# Side-chain changes in a nanobody modelled against an anti-sigma factor antagonist

The nanobody covered a largely helical surface of an anti-sigma factor antagonist from Actinacidiphila alni, where exposed aliphatic side chains lay beside polar ones. All structures and outcomes described here came from computational prediction, and none from experiment.

Target sequence: MSDHTLTVSSQPHALGATVIGVRGELDQHTAPQLHDALADAPFTPGGRVILDLAALHYCDSTGITALIAAYQLADRSGARLTLAGPREDLMRLFSVLGIDQLFVVQPTVEEAVASEGHH

Starting nanobody (VHH): QVQLVESGGGLVQAGGSLRLSCAASGFTEPINFMWWYRQAPGKEREWVAAIVAEGGYTWYADSVKGRFTISRDNAKNTVYLQMNSLKPEDTAVYYCNVVVVPSGRRPQHYWGQGTQVTVSA

Residues are numbered sequentially along each chain, not by an antibody scheme. Initially, the binder's CDR1 met target I64, L97 and I99, CDR2 lay along the helical stretch from T65 to Q72, and CDR3 reached S61, L93, V96 and L97. Each variant was built from and compared with the best design so far, called the current lead.

## 1. Y57->K

Binder Y57, in CDR2, rested against target T65, A69 and Q72. Its replacement by lysine was predicted to weaken the interaction. The variant could not be placed reliably, perhaps because a flexible, charged chain was a poor substitute for a ring on this uncharged patch.

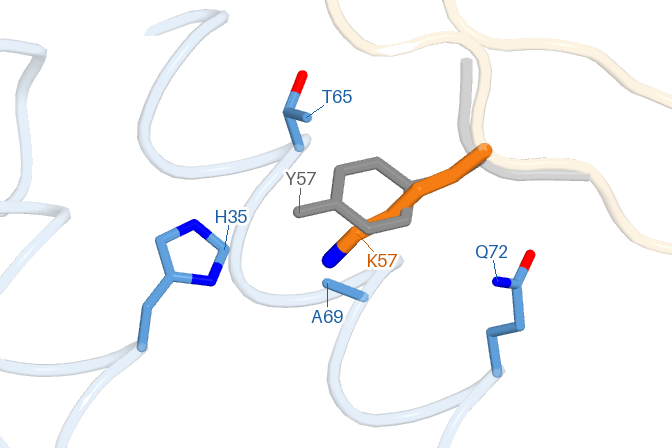
Y57->K overlaid on the earlier pose near H35, T65, A69 and Q72, with the old side chain gray, the new one orange and target residues blue. Throughout, dashed lines are the polar contacts of just the one model drawn; only those that persist from model to model count as bonds in the text.

## 2. P30->K, N32->S and V52->N

In the binder's CDR1, P30 had no persistent contact and N32 grazed target S61, while V52 in CDR2 lay against target T65 and I68. Set against the current lead, the variant was expected to bind more weakly. No dependable pose emerged, and this variant alone could not separate the three effects.

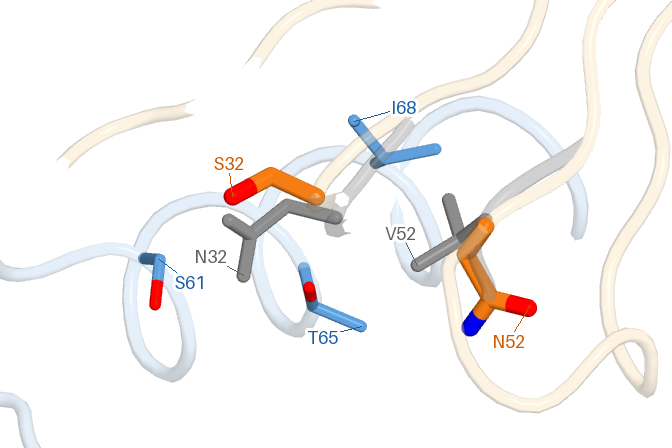
V52->N and N32->S overlaid on the earlier pose near target S61, T65 and I68.

## 3. F33->L

The ring of binder F33, in CDR1, contacted target I64 and L97. The modelling suggested that leucine here loosened binding, and it left the pose uncertain. Since leucine is also hydrophobic, the breadth and flatness of the ring probably mattered in spanning these two side chains.

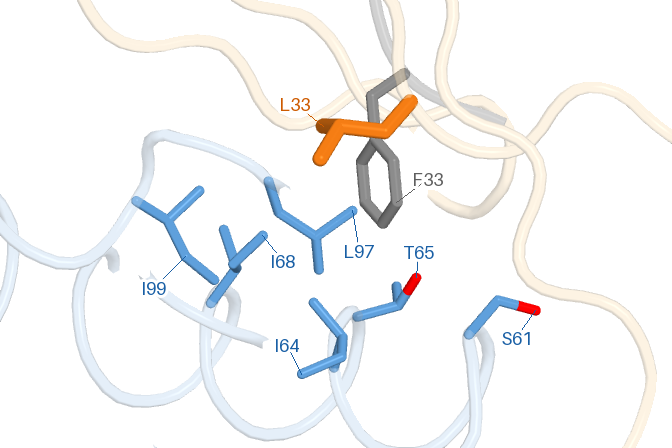
F33->L among target S61, I64, T65, I68, L97 and I99.

## 4. P107->V

Binder P107, in CDR3, sat against target L93, V96 and L97. Valine left the predicted interaction essentially unchanged and was not kept. It retained V96 and L97 but lost L93, suggesting that another compact nonpolar residue could serve without proline's backbone constraint.

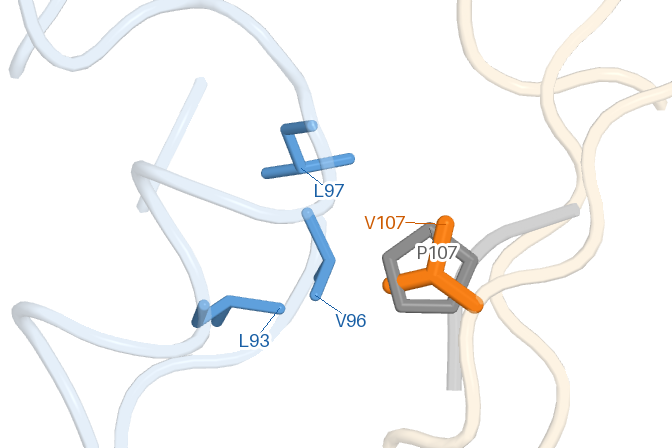
P107->V beside target L93, V96 and L97.

## 5. V52->N

Binder V52, the CDR2 neighbour of target T65 and I68, was now changed on its own. Relative to the current lead, computed binding was weaker, with no settled pose. An amide against isoleucine would likely shed water without gaining a hydrogen-bond partner. This change could have accounted for the loss in variant 2, although its companions there remained untested alone.

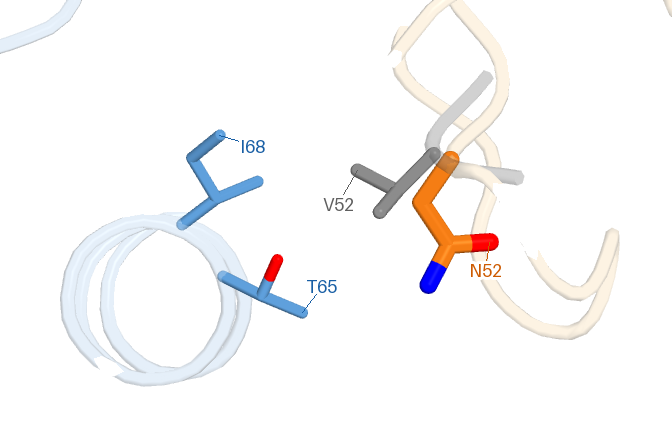
V52->N overlaid on the earlier pose near target T65 and I68.

## 6. V52->G

Glycine removed the binder side chain that touched target T65 and I68. The model indicated looser binding and offered no trustworthy placement. Together with the asparagine result, this implied a need for nonpolar bulk at position 52, though glycine may also have made CDR2 more flexible.

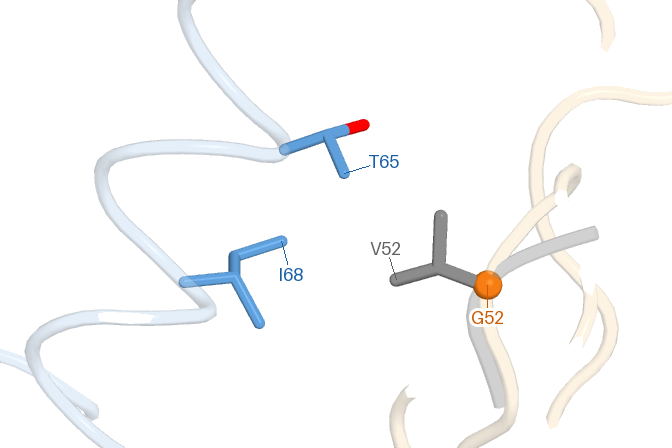
V52->G overlaid on the earlier pose near target T65 and I68.

## 7. Y57->Q

Glutamine replaced the binder tyrosine that covered target T65, A69 and Q72. The predicted effect was a weaker interaction, without a well-defined complex. As glutamine is neutral, charge alone seemed unlikely to explain the lysine result; both changes gave up a broad nonpolar face.

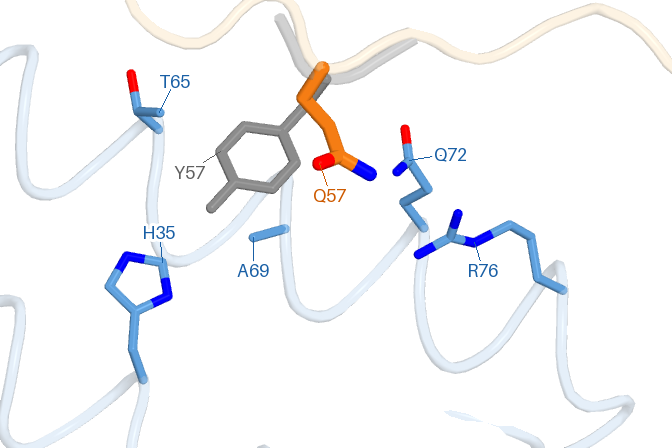
Y57->Q overlaid on the earlier pose near target T65, A69 and Q72.

## 8. Y57->H

Histidine put a smaller aromatic ring in place of binder Y57, opposite target T65, A69 and Q72. Compared with the current lead, this variant was predicted to bind less tightly. Its position remained unresolved. Aromaticity was apparently insufficient when the ring was as polar as imidazole.

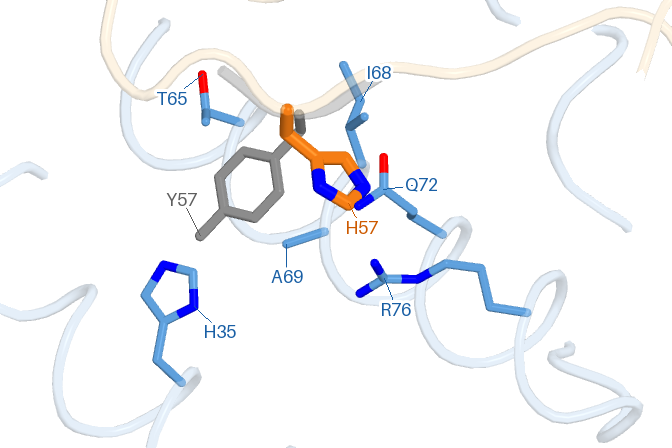
Y57->H overlaid on the earlier pose near target T65, I68, A69 and Q72.

## 9. Y57->N

Asparagine was next substituted for binder Y57 at its contact with target T65, A69 and Q72. The calculations pointed to looser binding and fixed no clear pose. A short amide presumably offered little to the methyl groups of T65 and A69.

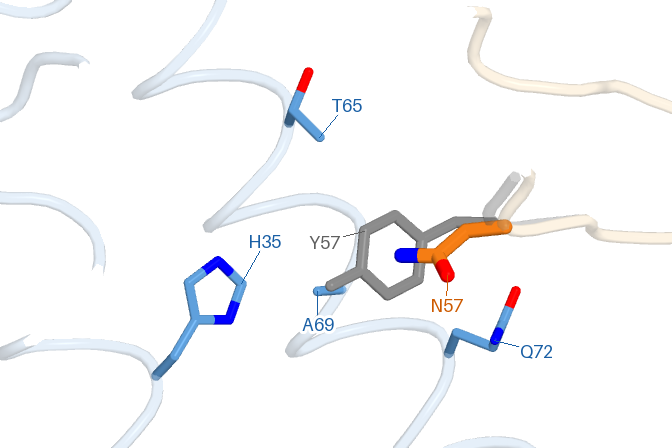
Y57->N overlaid on the earlier pose near target T65, A69 and Q72.

## 10. W35->Y, Y57->L and R105->K

Binder W35 in CDR1 touched target I99, Y57 lay against target T65, A69 and Q72, and R105 in CDR3 had no lasting partner. Together, the changes weakened the predicted interaction. No reliable complex was obtained. Two nonpolar contact residues had shrunk at once, but neither could be singled out here.

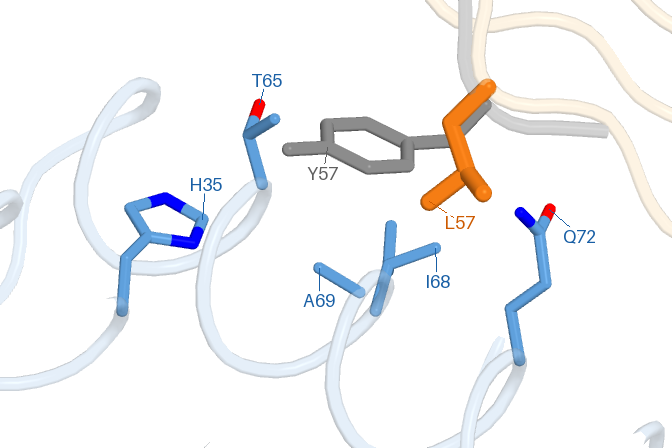
Y57->L overlaid on the earlier pose near target T65, I68, A69 and Q72.

## 11. Y57->L

Leucine alone now replaced binder Y57 over target T65, A69 and Q72. This variant and the current lead were expected to bind about equally, so the lead stood. Leucine kept A69 and Q72 but not T65, and binder W59 lost contact with target Y71. Hydrophobicity thus appeared more important than a ring at position 57. The loss in variant 10 presumably involved W35->Y or R105->K, alone or in combination with the other changes.

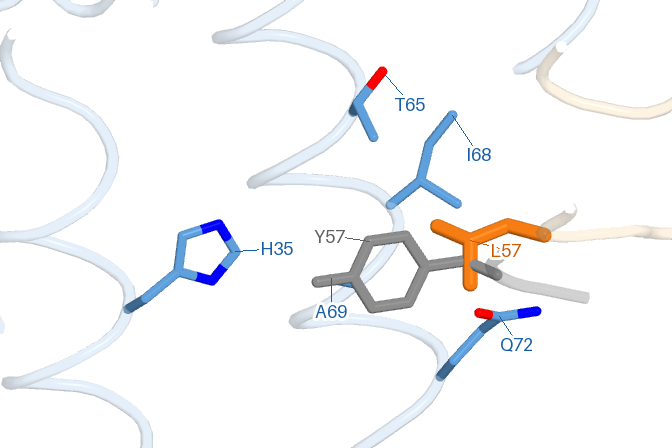
Y57->L beside target T65, I68, A69 and Q72.

## 12. V101->I, P102->K and S103->N

Of these consecutive CDR3 residues in the binder, V101 touched target S61, whereas P102 and S103 made no sustained contact. The modelled complex suggested tighter binding, and the variant became the current lead, carrying all three changes forward.

I101 reached target L97 as well as S61, while K102 and N103 remained unengaged. Binder G104 also gained a backbone-to-backbone hydrogen bond with target S61. The longer aliphatic chain may have helped, as may a loop freed from proline, but no change was tested separately.

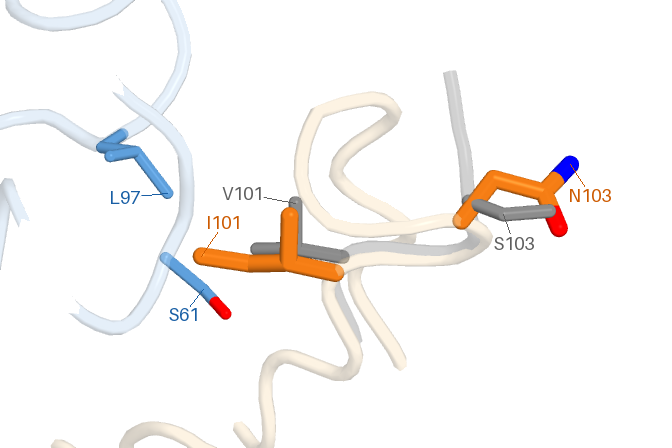
V101->I and S103->N near target S61 and L97.

## 13. Q108->K

Binder Q108, in CDR3, had no regular contact with the target. Lysine made little difference to the predicted interaction and was not adopted. It found no partner either, so the added charge probably stayed in solvent.

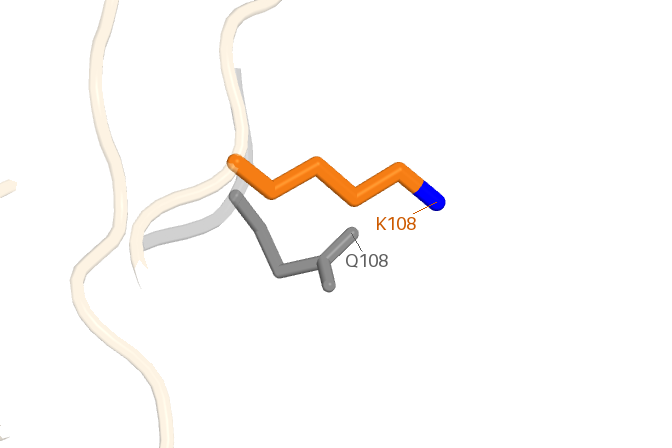
Q108->K, with no target residue close enough to be drawn.

## 14. G55->D, V99->K and G104->S

Binder G55 in CDR2 made no consistent contact; in CDR3, V99 brushed target L97 and G104 hydrogen-bonded to the backbone of target S61. Against the current lead, predicted binding was far weaker, and the pose was indeterminate. A charge beside L97 or the loss of backbone freedom at either glycine could have been responsible.

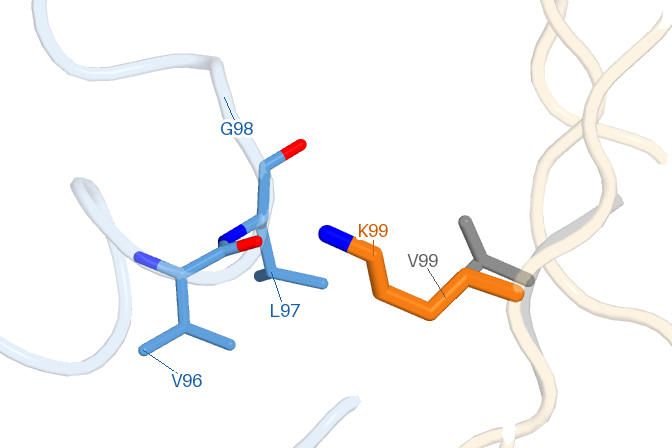
V99->K overlaid on the earlier pose near target V96, L97 and G98.

## 15. A53->V, G104->T and R105->G

Binder A53 in CDR2 lacked a stable contact, G104 made its backbone bond to target S61, and R105 in the current lead lay against target Y58 and D60. The model suggested that the combination loosened binding. With no convincing pose, the cause was uncertain, although exchanging glycine for a branched residue might have distorted CDR3.

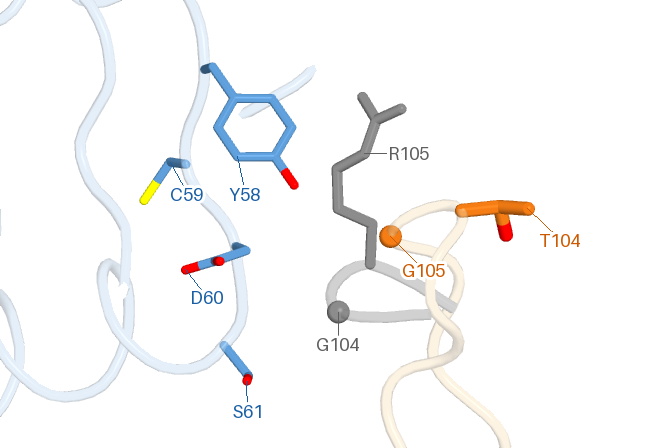
R105->G and G104->T near target Y58, C59, D60 and S61.

## 16. G104->E, R105->M and P107->L

These CDR3 changes affected binder G104, bonded to target S61; R105, against Y58 and D60; and P107, against L93, V96 and L97. They were predicted to weaken the interaction, and no firm placement resulted. Every variant replacing G104 had fared worse, hinting that the loop needed glycine, but each had carried other changes too.

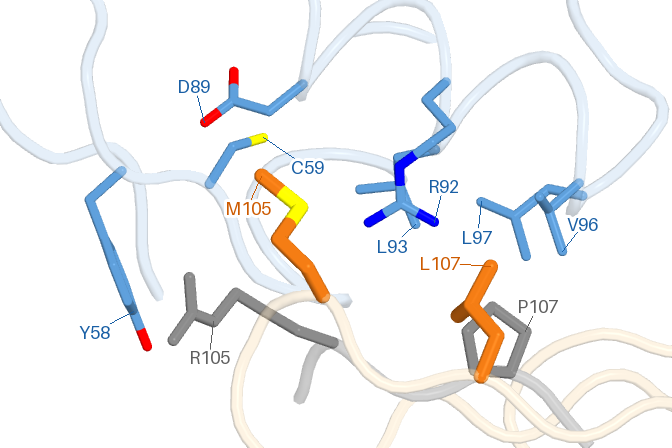
R105->M and P107->L near target Y58, R92, L93, V96 and L97.

## 17. R105->I

Isoleucine replaced only binder R105, which adjoined target Y58 and D60. Computed binding was about the same as for the current lead, which was retained.

I105 had no persistent contact. Binder N32 gained hydrogen bonds to target S61 and T65, and F33 reached S61, while F33 and V52 lost target I68 and G104 lost its bond to S61. These shifts may have offset one another; neither the arginine nor that backbone bond appeared indispensable.

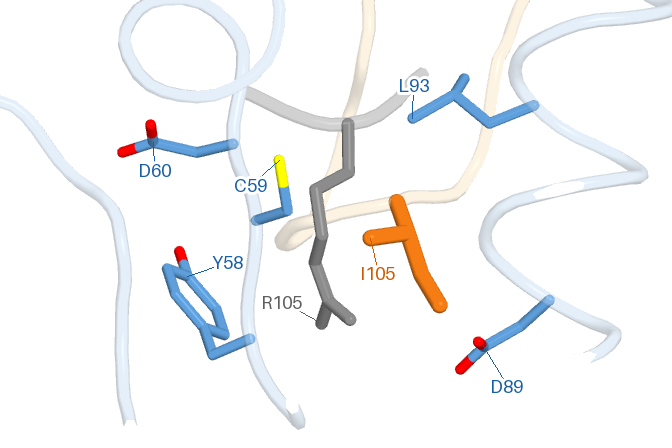
R105->I near target Y58, C59, D60, D89 and L93.

## 18. H109->Q

Binder H109, in CDR3, hydrogen-bonded to the backbone of target V96. The modelled complex suggested that glutamine tightened binding greatly, and this variant became the current lead.

Q109 only skimmed V96, so its own contacts did not explain the gain. Elsewhere, binder W35 traded its contact with target I99 for a hydrogen bond to the backbone of L97. Binder N32 bonded to target T65, F33 reached S61, and F33 and V52 left I68. Removing the ring may have let the nanobody settle differently. The N32, F33 and V52 shifts had also occurred in variant 17 without net benefit, making the W35 bond a plausible, though unproven, contributor.

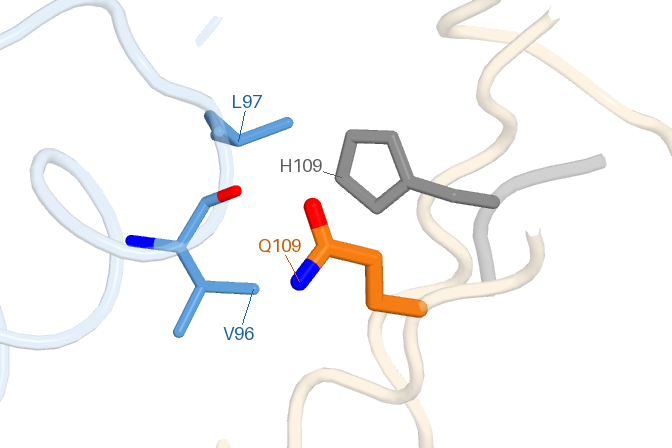
H109->Q beside target V96 and L97.

## The resulting design

The best design overall carried V101->I, P102->K, S103->N and H109->Q. It was predicted to bind far better than the starting nanobody, although confidence in its interface was only moderate.

Final sequence: QVQLVESGGGLVQAGGSLRLSCAASGFTEPINFMWWYRQAPGKEREWVAAIVAEGGYTWYADSVKGRFTISRDNAKNTVYLQMNSLKPEDTAVYYCNVVVIKNGRRPQQYWGQGTQVTVSA

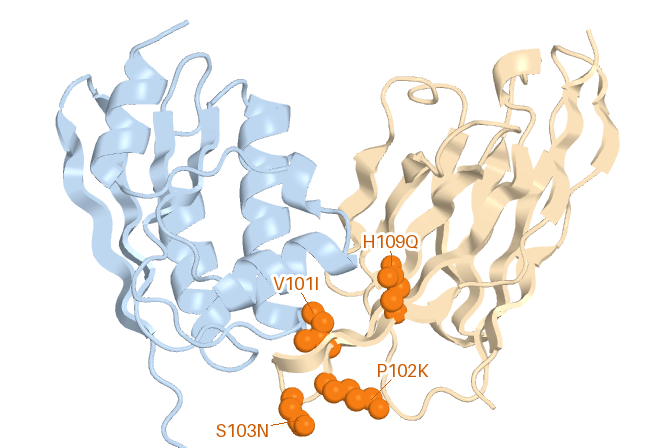
The final complex, with the target pale blue, the binder pale orange and side chains that differ from the start as orange spheres.

## What the target asks of a binder

The predictions favored nonpolar cover for the target's helices. Binder F33 spanned target S61, I64 and L97; V52 met T65; Y57 covered T65, I68, A69 and Q72; W59 met I68 and L102; and V99 and P107 together covered L93, V96 and L97. Single changes supported an aromatic ring at binder position 33, a small aliphatic side chain at 52, tyrosine or leucine at 57, and proline or valine at 107.

Hydrogen bonds accompanied this cover, from binder N32 to target S61 and T65, E54 to T62 and T65, W35 to the L97 backbone, and the T58 backbone to Q72, though none was tested in isolation. Glutamine was strongly preferred to histidine at binder position 109, while 105 and 108 each tolerated a substitution.

The predictions argued against leucine at binder position 33, asparagine or glycine at 52, and strongly polar or charged residues at 57. More tentatively, since the evidence came from combined changes, they favored keeping W35, G104 and an uncharged residue at 99.